# Mutations at the interface of a nanobody and Cellulophaga IF-2

The starting design is a nanobody (VHH) modelled against translation initiation factor IF-2 from Cellulophaga, possibly just one domain of it. It sits with CDR2 against a helix and CDR3 along a strand near the end of the target chain. All structures and binding outcomes here are computer predictions, not measurements.

Target sequence: MKNIYYSAIFLLCASYTQAQEGSININQDGNIQKLLDIYKSTEEDSDDFQIQIYNGSLSGANSKKSNLDADFPDWKTKIDHVDTDYRVRIKDIKTALEAERKYLEVRKKYPAAIIITPK

Starting nanobody: EVQLLESGGGEVQPGGSLRLSCAASGFTFSDAYMSWYRQAPGKQREWVSIILSSGTTIYAESVKGRFTISRDNAKNTLYLQMSSLRAEDTAVYYCAREPIGVDSNSGSPTPQYWGQGTLVTVKP

In silico complex, binder last:
């Protein structure tokens, strides 16, 4: 029992080390750990990219979200309530490349669009 | 304080070329999303091109294939190379730093900043 677990843990560590060297070699030795932490926390939206197209009243947010959903029906959108403001945001954006593409597309109709990078 | 200073405007004949520059200071230029906008007399300011911090670029359809946006992060300078110029390209051209948000729930985005503009006139 213990020997099997020990061998499995050892093999997993060796594989992780090689993946770290092969997958991220740009500039910083902590990048793989940051990516793993982001992956683990992406079950919530805290580490996603987002695009905010409106900040203001509830009635304004409802109107903007309705227009946004009509313009981009396949995109996930949400109204977030922050303090006294309501923010219309495009959600579930997992990569910088996807965020950039959606940002450039949405700003054609919503020039107040702001890309929001994860922490 | 954020400062954006455009230069390189002037008069040019149709089919000619100009290179606009925008000297930036007061912020981390390499992290910024930078844009060119233009405003023709009697018209609303319109977007021309953007370059992201990644180097990704996109252009308004009216200038695609004729204009090239670029950046030099070592010199904190944004460029617009304009070629095959037409009369409808006559406008004041503005450099801009676009807003970016950090933290989905609490941070305020950086504000949009504008330069003073540089005039481009295309005259036959």
């Amino acid at each position: 029992m213990k020997n099997i677990y020990y061998s499995a843990i050892f093999l997993l560590c060796a594989s992780y080390t090689q993946a770290q060297e092969g997958s991220i070699n740009i500039n910083q030795d902590g990048n793989i750990q940051k990516l793993l932490d982001i992956y683990k926390s992406t079950e919530e939206d805290s580490d996603d990219f987002q695009i905010q197209i409106y900040n203001g009243s509830l009635s304004g947010a409802n109107s903007k979200k309705s227009n946004l959903d009509a313009d981009f029906p396949d995109w996930k959108t949400k109204i977030d309530h922050v303090d006294t403001d309501y923010r219309v945001r495009i959600k579930d954006i997992k990569t910088a490349l996807e965020a950039e593409r959606k940002y450039l597309e949405v700003r054609k109709k919503y020039p107040a669009a702001i890309i929001i990078t994860p922490k | 304080e954020v400062q954006l200073l455009e230069s390189g405007g002037g008069e040019v004949q149709p089919g000619g070329s100009l290179r606009l520059s925008c000297a930036a200071s007061g912020f981390t230029f390499s992290d910024a999303y930078m844009s060119w906008y233009r405003q023709a007399p009697g018209k609303q300011r319109e977007w021309v091109s953007i370059i992201l911090s990644s180097g990704t670029t996109i252009y308004a359809e009216s200038v695609k294939g004729r204009f090239t946006i670029s950046r030099d992060n070592a010199k904190n300078t944004l460029y617009l190379q304009m070629s095959s110029l037409r009369a409808e390209d006559t406008a004041v051209y503005y450099c801009a730093r676009e807003p970016i948000g950090v933290d989905s729930n609490s941070g305020s985005p950086t504000p949009q900043y504008w330069g003073q503009g540089t005039l481009v006139t295309v005259k036959p």

Numbering runs sequentially along each chain and follows no antibody scheme.

On the helix, the binder's Leu52, Ser54 and Thr56 gather around target Glu100, while Ile50 meets target Tyr103 and Ile58 rests on target Leu104. The binder's Tyr37 and Glu98 make polar contacts with target Arg107, and its Tyr33 spans target Tyr103 and Ile115. In CDR3, Gly101 and Asp103 hydrogen-bond, main chain to main chain, with the target stretch from Ile115 to Thr117.

## Trial 1: L52Y+D103S

The binder with L52Y+D103S is predicted to be a far weaker hit than the starting design, which remains the template.

Leu52 lies against target Glu100, and Asp103 forms a salt bridge with target Lys119. The variant cannot be placed reliably, so its contacts are unknown. A tyrosine ring may crowd the helix, but the effects of the two mutations cannot be separated.

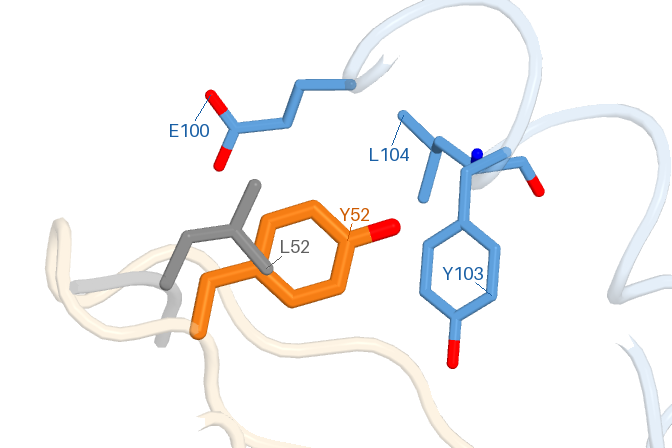
L52Y beside target Glu100, Tyr103 and Leu104, with the old side chain in gray, the new one in orange and target residues in blue. Dashes in these pictures mark polar contacts in a single prediction; a bond that most other predictions lack is treated as absent in the text.

## Trial 2: D103G

With D103G in place, predicted binding rises, and this variant becomes the template.

Glycine gives up the salt bridge to target Lys119 but keeps the main-chain hydrogen bond to target Thr117. The binder shifts, and its Val102 now lies against Lys119. The charge pair is apparently dispensable, and glycine's backbone freedom may let the loop settle more comfortably.

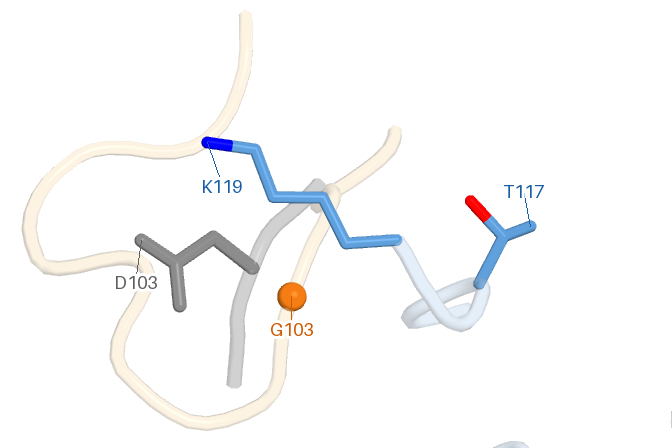
D103G with target Thr117 and Lys119.

## Trial 3: T56M+E98W

Carrying T56M+E98W, the binder is expected to engage the target far less readily, and neither mutation is kept.

Thr56 only grazes target Glu100 and Leu104, whereas Glu98 pairs with target Arg107. No dependable binding geometry emerges for the variant. Replacing a salt bridge with a bulky indole is a plausible cause, though the methionine may contribute.

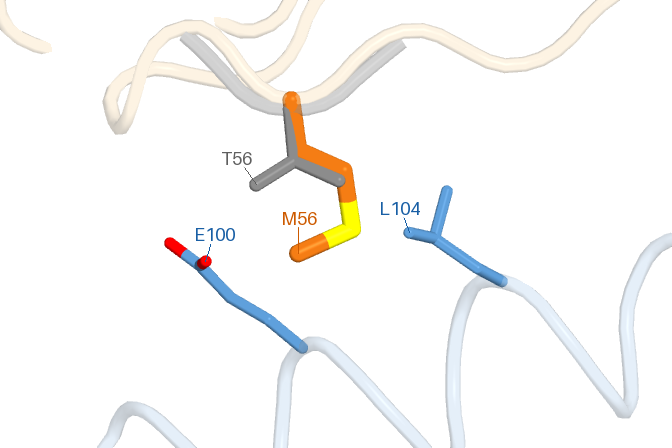
T56M, laid onto the template's pose, with target Glu100 and Leu104.

## Trial 4: G107K

Applied to the template, G107K is predicted to be neutral for binding, so Gly107 stays.

Lysine retains glycine's backbone hydrogen bond with target Arg87 and adds a salt bridge to target Asp83. Such a pair may yield little once the costs of shedding water and ordering a long side chain are paid.

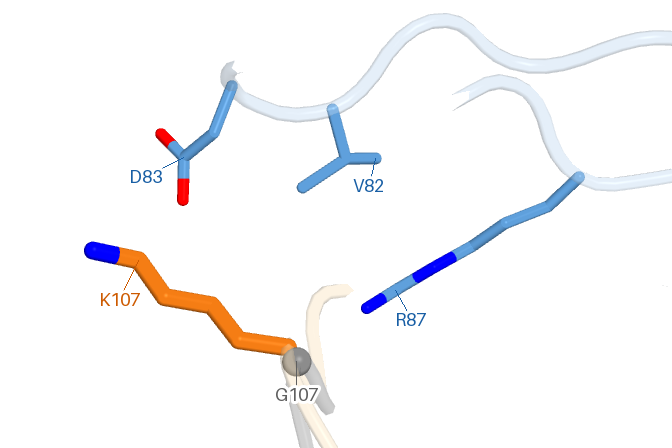
G107K with target Val82, Asp83 and Arg87.

## Trial 5: L52R

The binder with L52R is computed to be a far weaker hit than the template and is set aside.

In the template, Leu52 nestles among target Glu100, Tyr103 and Leu104. With arginine there, the complex has no trustworthy arrangement. This time the loss belongs to position 52 alone. A nearby glutamate might seem to invite a positive charge, but the spot probably needs a compact nonpolar group.

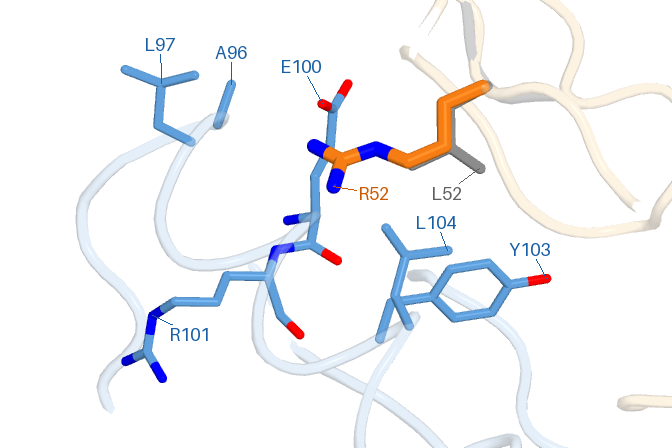
L52R, laid onto the template's pose, with target Ala96, Leu97, Glu100, Arg101, Tyr103 and Leu104.

## Trial 6: V102S+G103A

With V102S+G103A in place, modelled binding falls, and the template is unchanged.

Serine loses valine's contact with target Lys119, and alanine loses glycine's main-chain bond to target Thr117. Both merely brush the surface. As the binder moves, hydrogen bonds from Gly101 to target Thr117 and from Ser104 to target Arg89 also go. Either mutation could be unseating the loop.

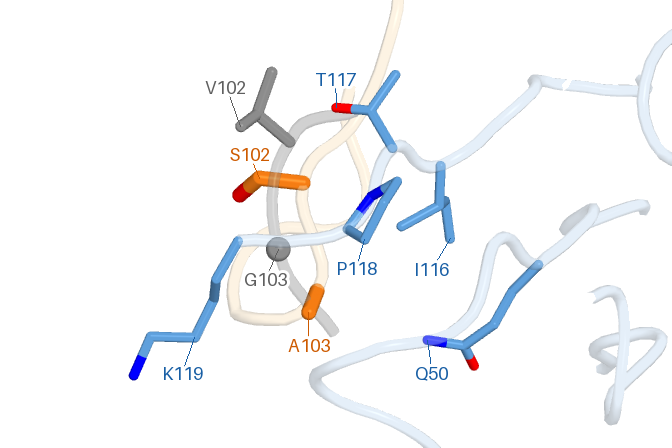
V102S+G103A with target Gln50, Ile116, Thr117, Pro118 and Lys119.

## Trial 7: G107Y

Given G107Y, the binder is expected to bind about as before, and the mutation is not carried forward.

The ring lies against target Val82 and Arg87, in place of the backbone hydrogen bond to Arg87. The pose adjusts, and the binder's Thr56 gains a hydrogen bond to target Glu100. Since neither lysine nor tyrosine helps, position 107 looks tolerant but unrewarding.

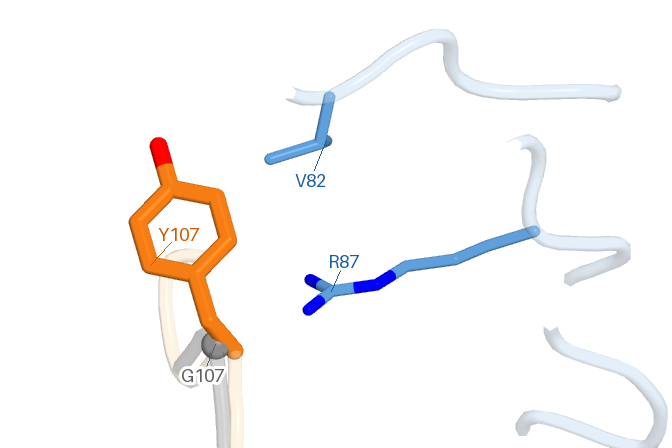
G107Y with target Val82 and Arg87.

## Trial 8: G103P

In this binder, G103P is predicted to be detrimental, so Gly103 stays.

Proline contacts target Thr117, Pro118 and Lys119, but the main-chain bond to Thr117 disappears. In the shifted pose, Val102 leaves target Lys119, and Gly101 and Ser104 lose the same hydrogen bonds as in trial 6. Proline has no amide hydrogen and restricts the backbone. Together with the aspartate and alanine variants, this suggests that the loop sits best with no side chain here.

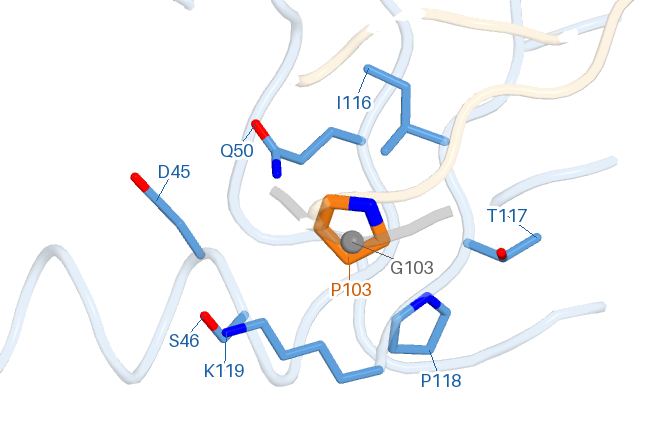
G103P with target Asp45, Ser46, Gln50 and Ile116 through Lys119.

## Trial 9: G101Y+S104E

The binder with G101Y+S104E is a stronger predicted hit and takes over as the template.

Tyr101 preserves the main-chain pairing with target Ile115 and Thr117, while its side chain covers target Gln52, Ile114 and Ile116 and hydrogen-bonds to Gln52. Glu104 keeps the backbone bond with target Arg89 and adds hydrogen bonds to target Gln50 and the Ser46 backbone, despite approaching the like charge of target Asp45.

The binder shifts, so that Asn105 bonds to target Asp45 and Val102 leaves target Lys119. Both the covering of nonpolar strand surface and the new polar contacts could help, and neither mutation can claim the gain alone.

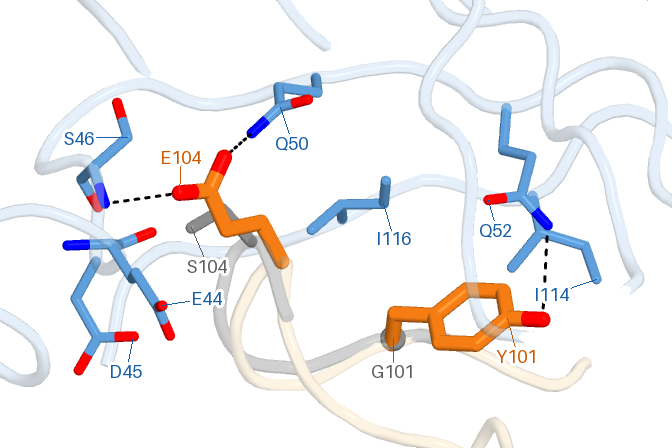
G101Y+S104E with target Glu44, Asp45, Ser46, Gln50, Gln52, Ile114 and Ile116.

## Trial 10: I58D

With I58D in place, computed binding rises, and the mutation joins the template.

Aspartate rests on target Leu104, as isoleucine does, but the pose changes. Tyr33 gains contact with target Glu100, Val102 returns to target Lys119, and Glu104 makes a backbone bond with target Arg87. Meanwhile Pro99 releases target Ile114 and Tyr101 releases target Gln52. These exchanges give no single explanation, although an acid may suit the neighbourhood of target Lys108.

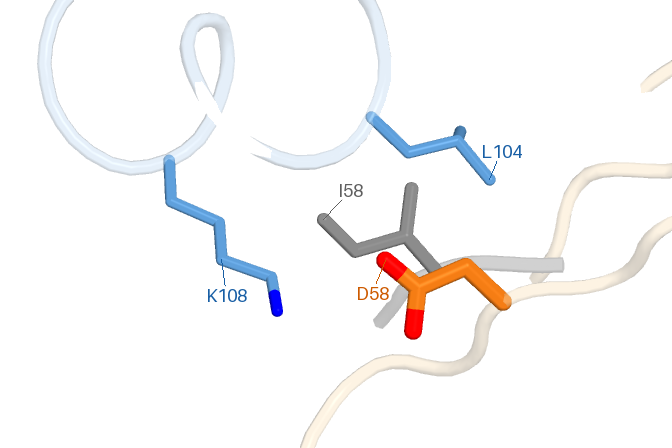
I58D with target Leu104 and Lys108.

## Trial 11: T56L

Bearing T56L, the binder is predicted to bind more readily, and this becomes the template.

Threonine only skims target Glu100 and Leu104, whereas leucine lies against target Leu97, Glu100 and Arg101. Charged residues have hydrocarbon stems, and the gain probably comes from leucine covering these along with the target's own leucine.

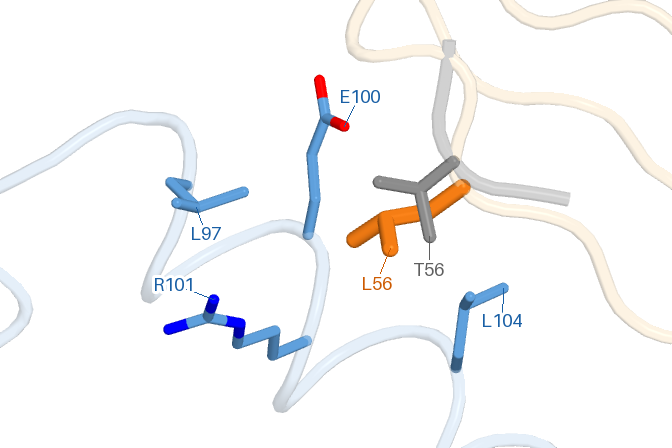
T56L with target Leu97, Glu100, Arg101 and Leu104.

## Trial 12: P99D

Applied to this template, P99D is predicted to harm binding and is not kept.

Pro99 has no persistent target contact, and aspartate scarcely reaches target Ile114. Elsewhere CDR3 gains some contacts, including Tyr101 with target Ile116, but Glu104 loses its bond with target Arg87. In CDR2, Ser54 loses a backbone bond with target Glu100 and Leu56 leaves target Arg101. The local contacts do not explain the decline. Proline may be holding the loop in shape.

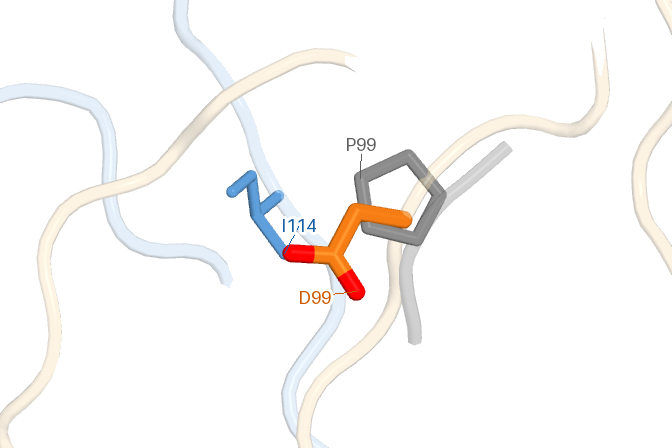
P99D with target Ile114.

## Trial 13: S106N

The binder with S106N is modelled as a hit comparable to the template, which keeps Ser106.

Asparagine maintains serine's hydrogen bond to target Gln52 and also leans on target Asn55 and Arg87, while Asp58 slips off target Leu104. The changes may offset each other, and either small polar residue seems to serve.

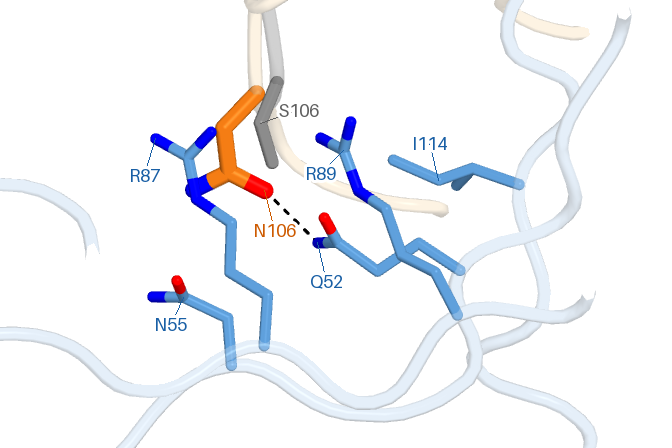
S106N with target Gln52, Asn55, Arg87, Arg89 and Ile114.

## Trial 14: T57G

With T57G in place, predicted binding stays level, and the template stands.

Threonine and glycine both make only glancing contact with target Leu104. Leu56 loses its packing against target Glu100 and Arg101, and Asp58 against Leu104, at no evident cost. The side chain at 57 seems to matter little, and the contacts do not explain why those neighbouring losses are tolerated.

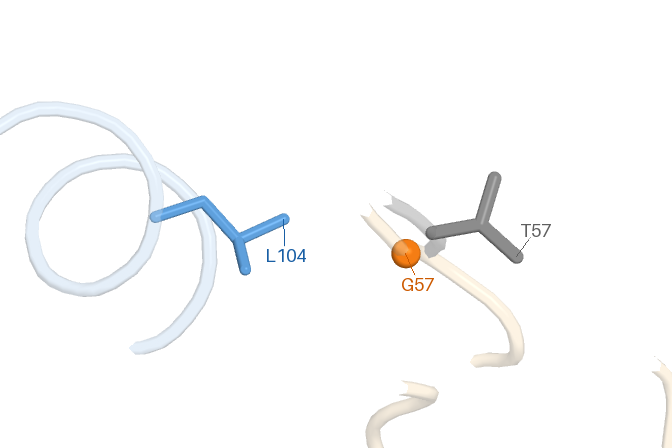
T57G with target Leu104.

## Trial 15: D58G

Carrying D58G, the binder is expected to bind less readily, so Asp58 is retained.

In the current template, Asp58 both rests on target Leu104 and forms a salt bridge with target Lys108. Glycine hardly reaches the former and cannot pair with the latter. Farther away, Ser106 switches from target Gln52 to Arg87, and Asn105 loses its backbone bond with target Arg89. Aspartate has now outperformed both isoleucine and glycine, which suggests that its charge is useful here.

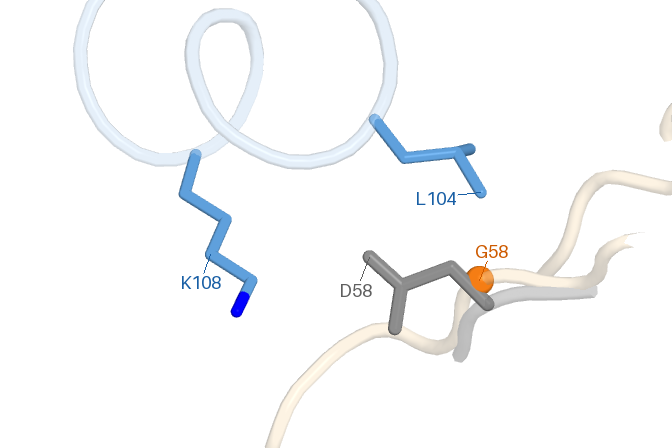
D58G with target Leu104 and Lys108.

## Trial 16: L52Y+Y101W

In this binder, L52Y+Y101W is predicted to be severely detrimental, and both mutations are dropped.

The template has Leu52 against target Glu100, Tyr103 and Leu104, and Tyr101 over target Ile114 with its main chain paired to the strand. The variant's placement is too uncertain to interpret. L52Y also features in the large loss of trial 1, which makes it the likelier cause, but it is never tested alone and tryptophan may also fit poorly.

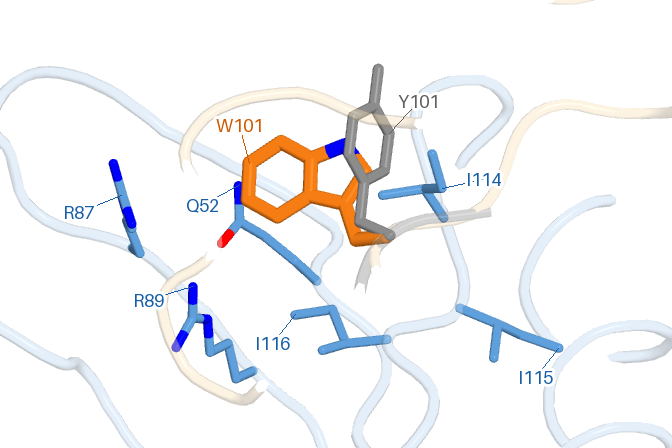
Y101W with target Gln52, Arg87, Arg89, Ile114, Ile115 and Ile116.

## The resulting design: T56L+I58D+G101Y+D103G+S104E

The best of the series is the template from trial 11. Its predicted binding is far better than that of the starting design, and its interface is modelled with confidence.

Final nanobody: EVQLLESGGGEVQPGGSLRLSCAASGFTFSDAYMSWYRQAPGKQREWVSIILSSGLTDYAESVKGRFTISRDNAKNTLYLQMSSLRAEDTAVYYCAREPIYVGENSGSPTPQYWGQGTLVTVKP

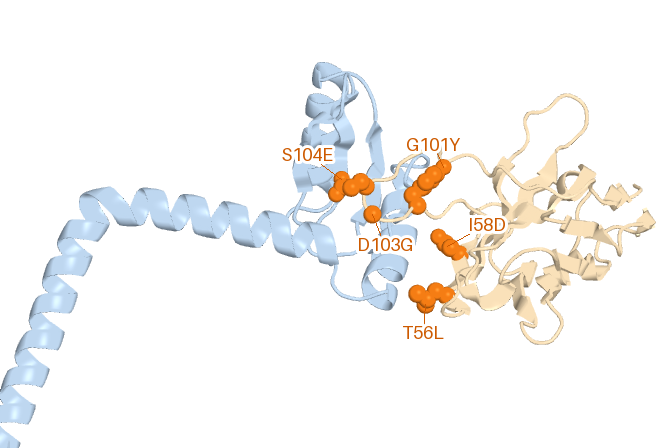
The whole final complex, with the target in pale blue, the binder in pale orange and the side chains that differ from the start as orange spheres.

## What this target wants from a binder

Along the target helix, the predictions favor aliphatic packing with polar groups around it. Leucines at binder positions 52 and 56 cover the face from target Leu97 to Leu104. The binder's Tyr33, Ser53 and Ser54 hydrogen-bond to target Glu100, and an aspartate at 58 complements target Lys108.

Along the strand, they favor a CDR3 whose main chain pairs with target Ile115 and Thr117. Glycine is the preferred residue at binder position 103, with Ile100 and Val102 lying against target Ile115 and Lys119. Tyr101 and Glu104 are favored as a pair, and proline is preferred to aspartate at 99, perhaps for loop shape.

The predictions argue against arginine and probably tyrosine at binder position 52, proline at 103, glycine at 58, and the combinations T56M+E98W and V102S+G103A. Positions 57, 106 and 107 accept the substitutions tried without improving, so an extra contact there need not mean stronger predicted binding.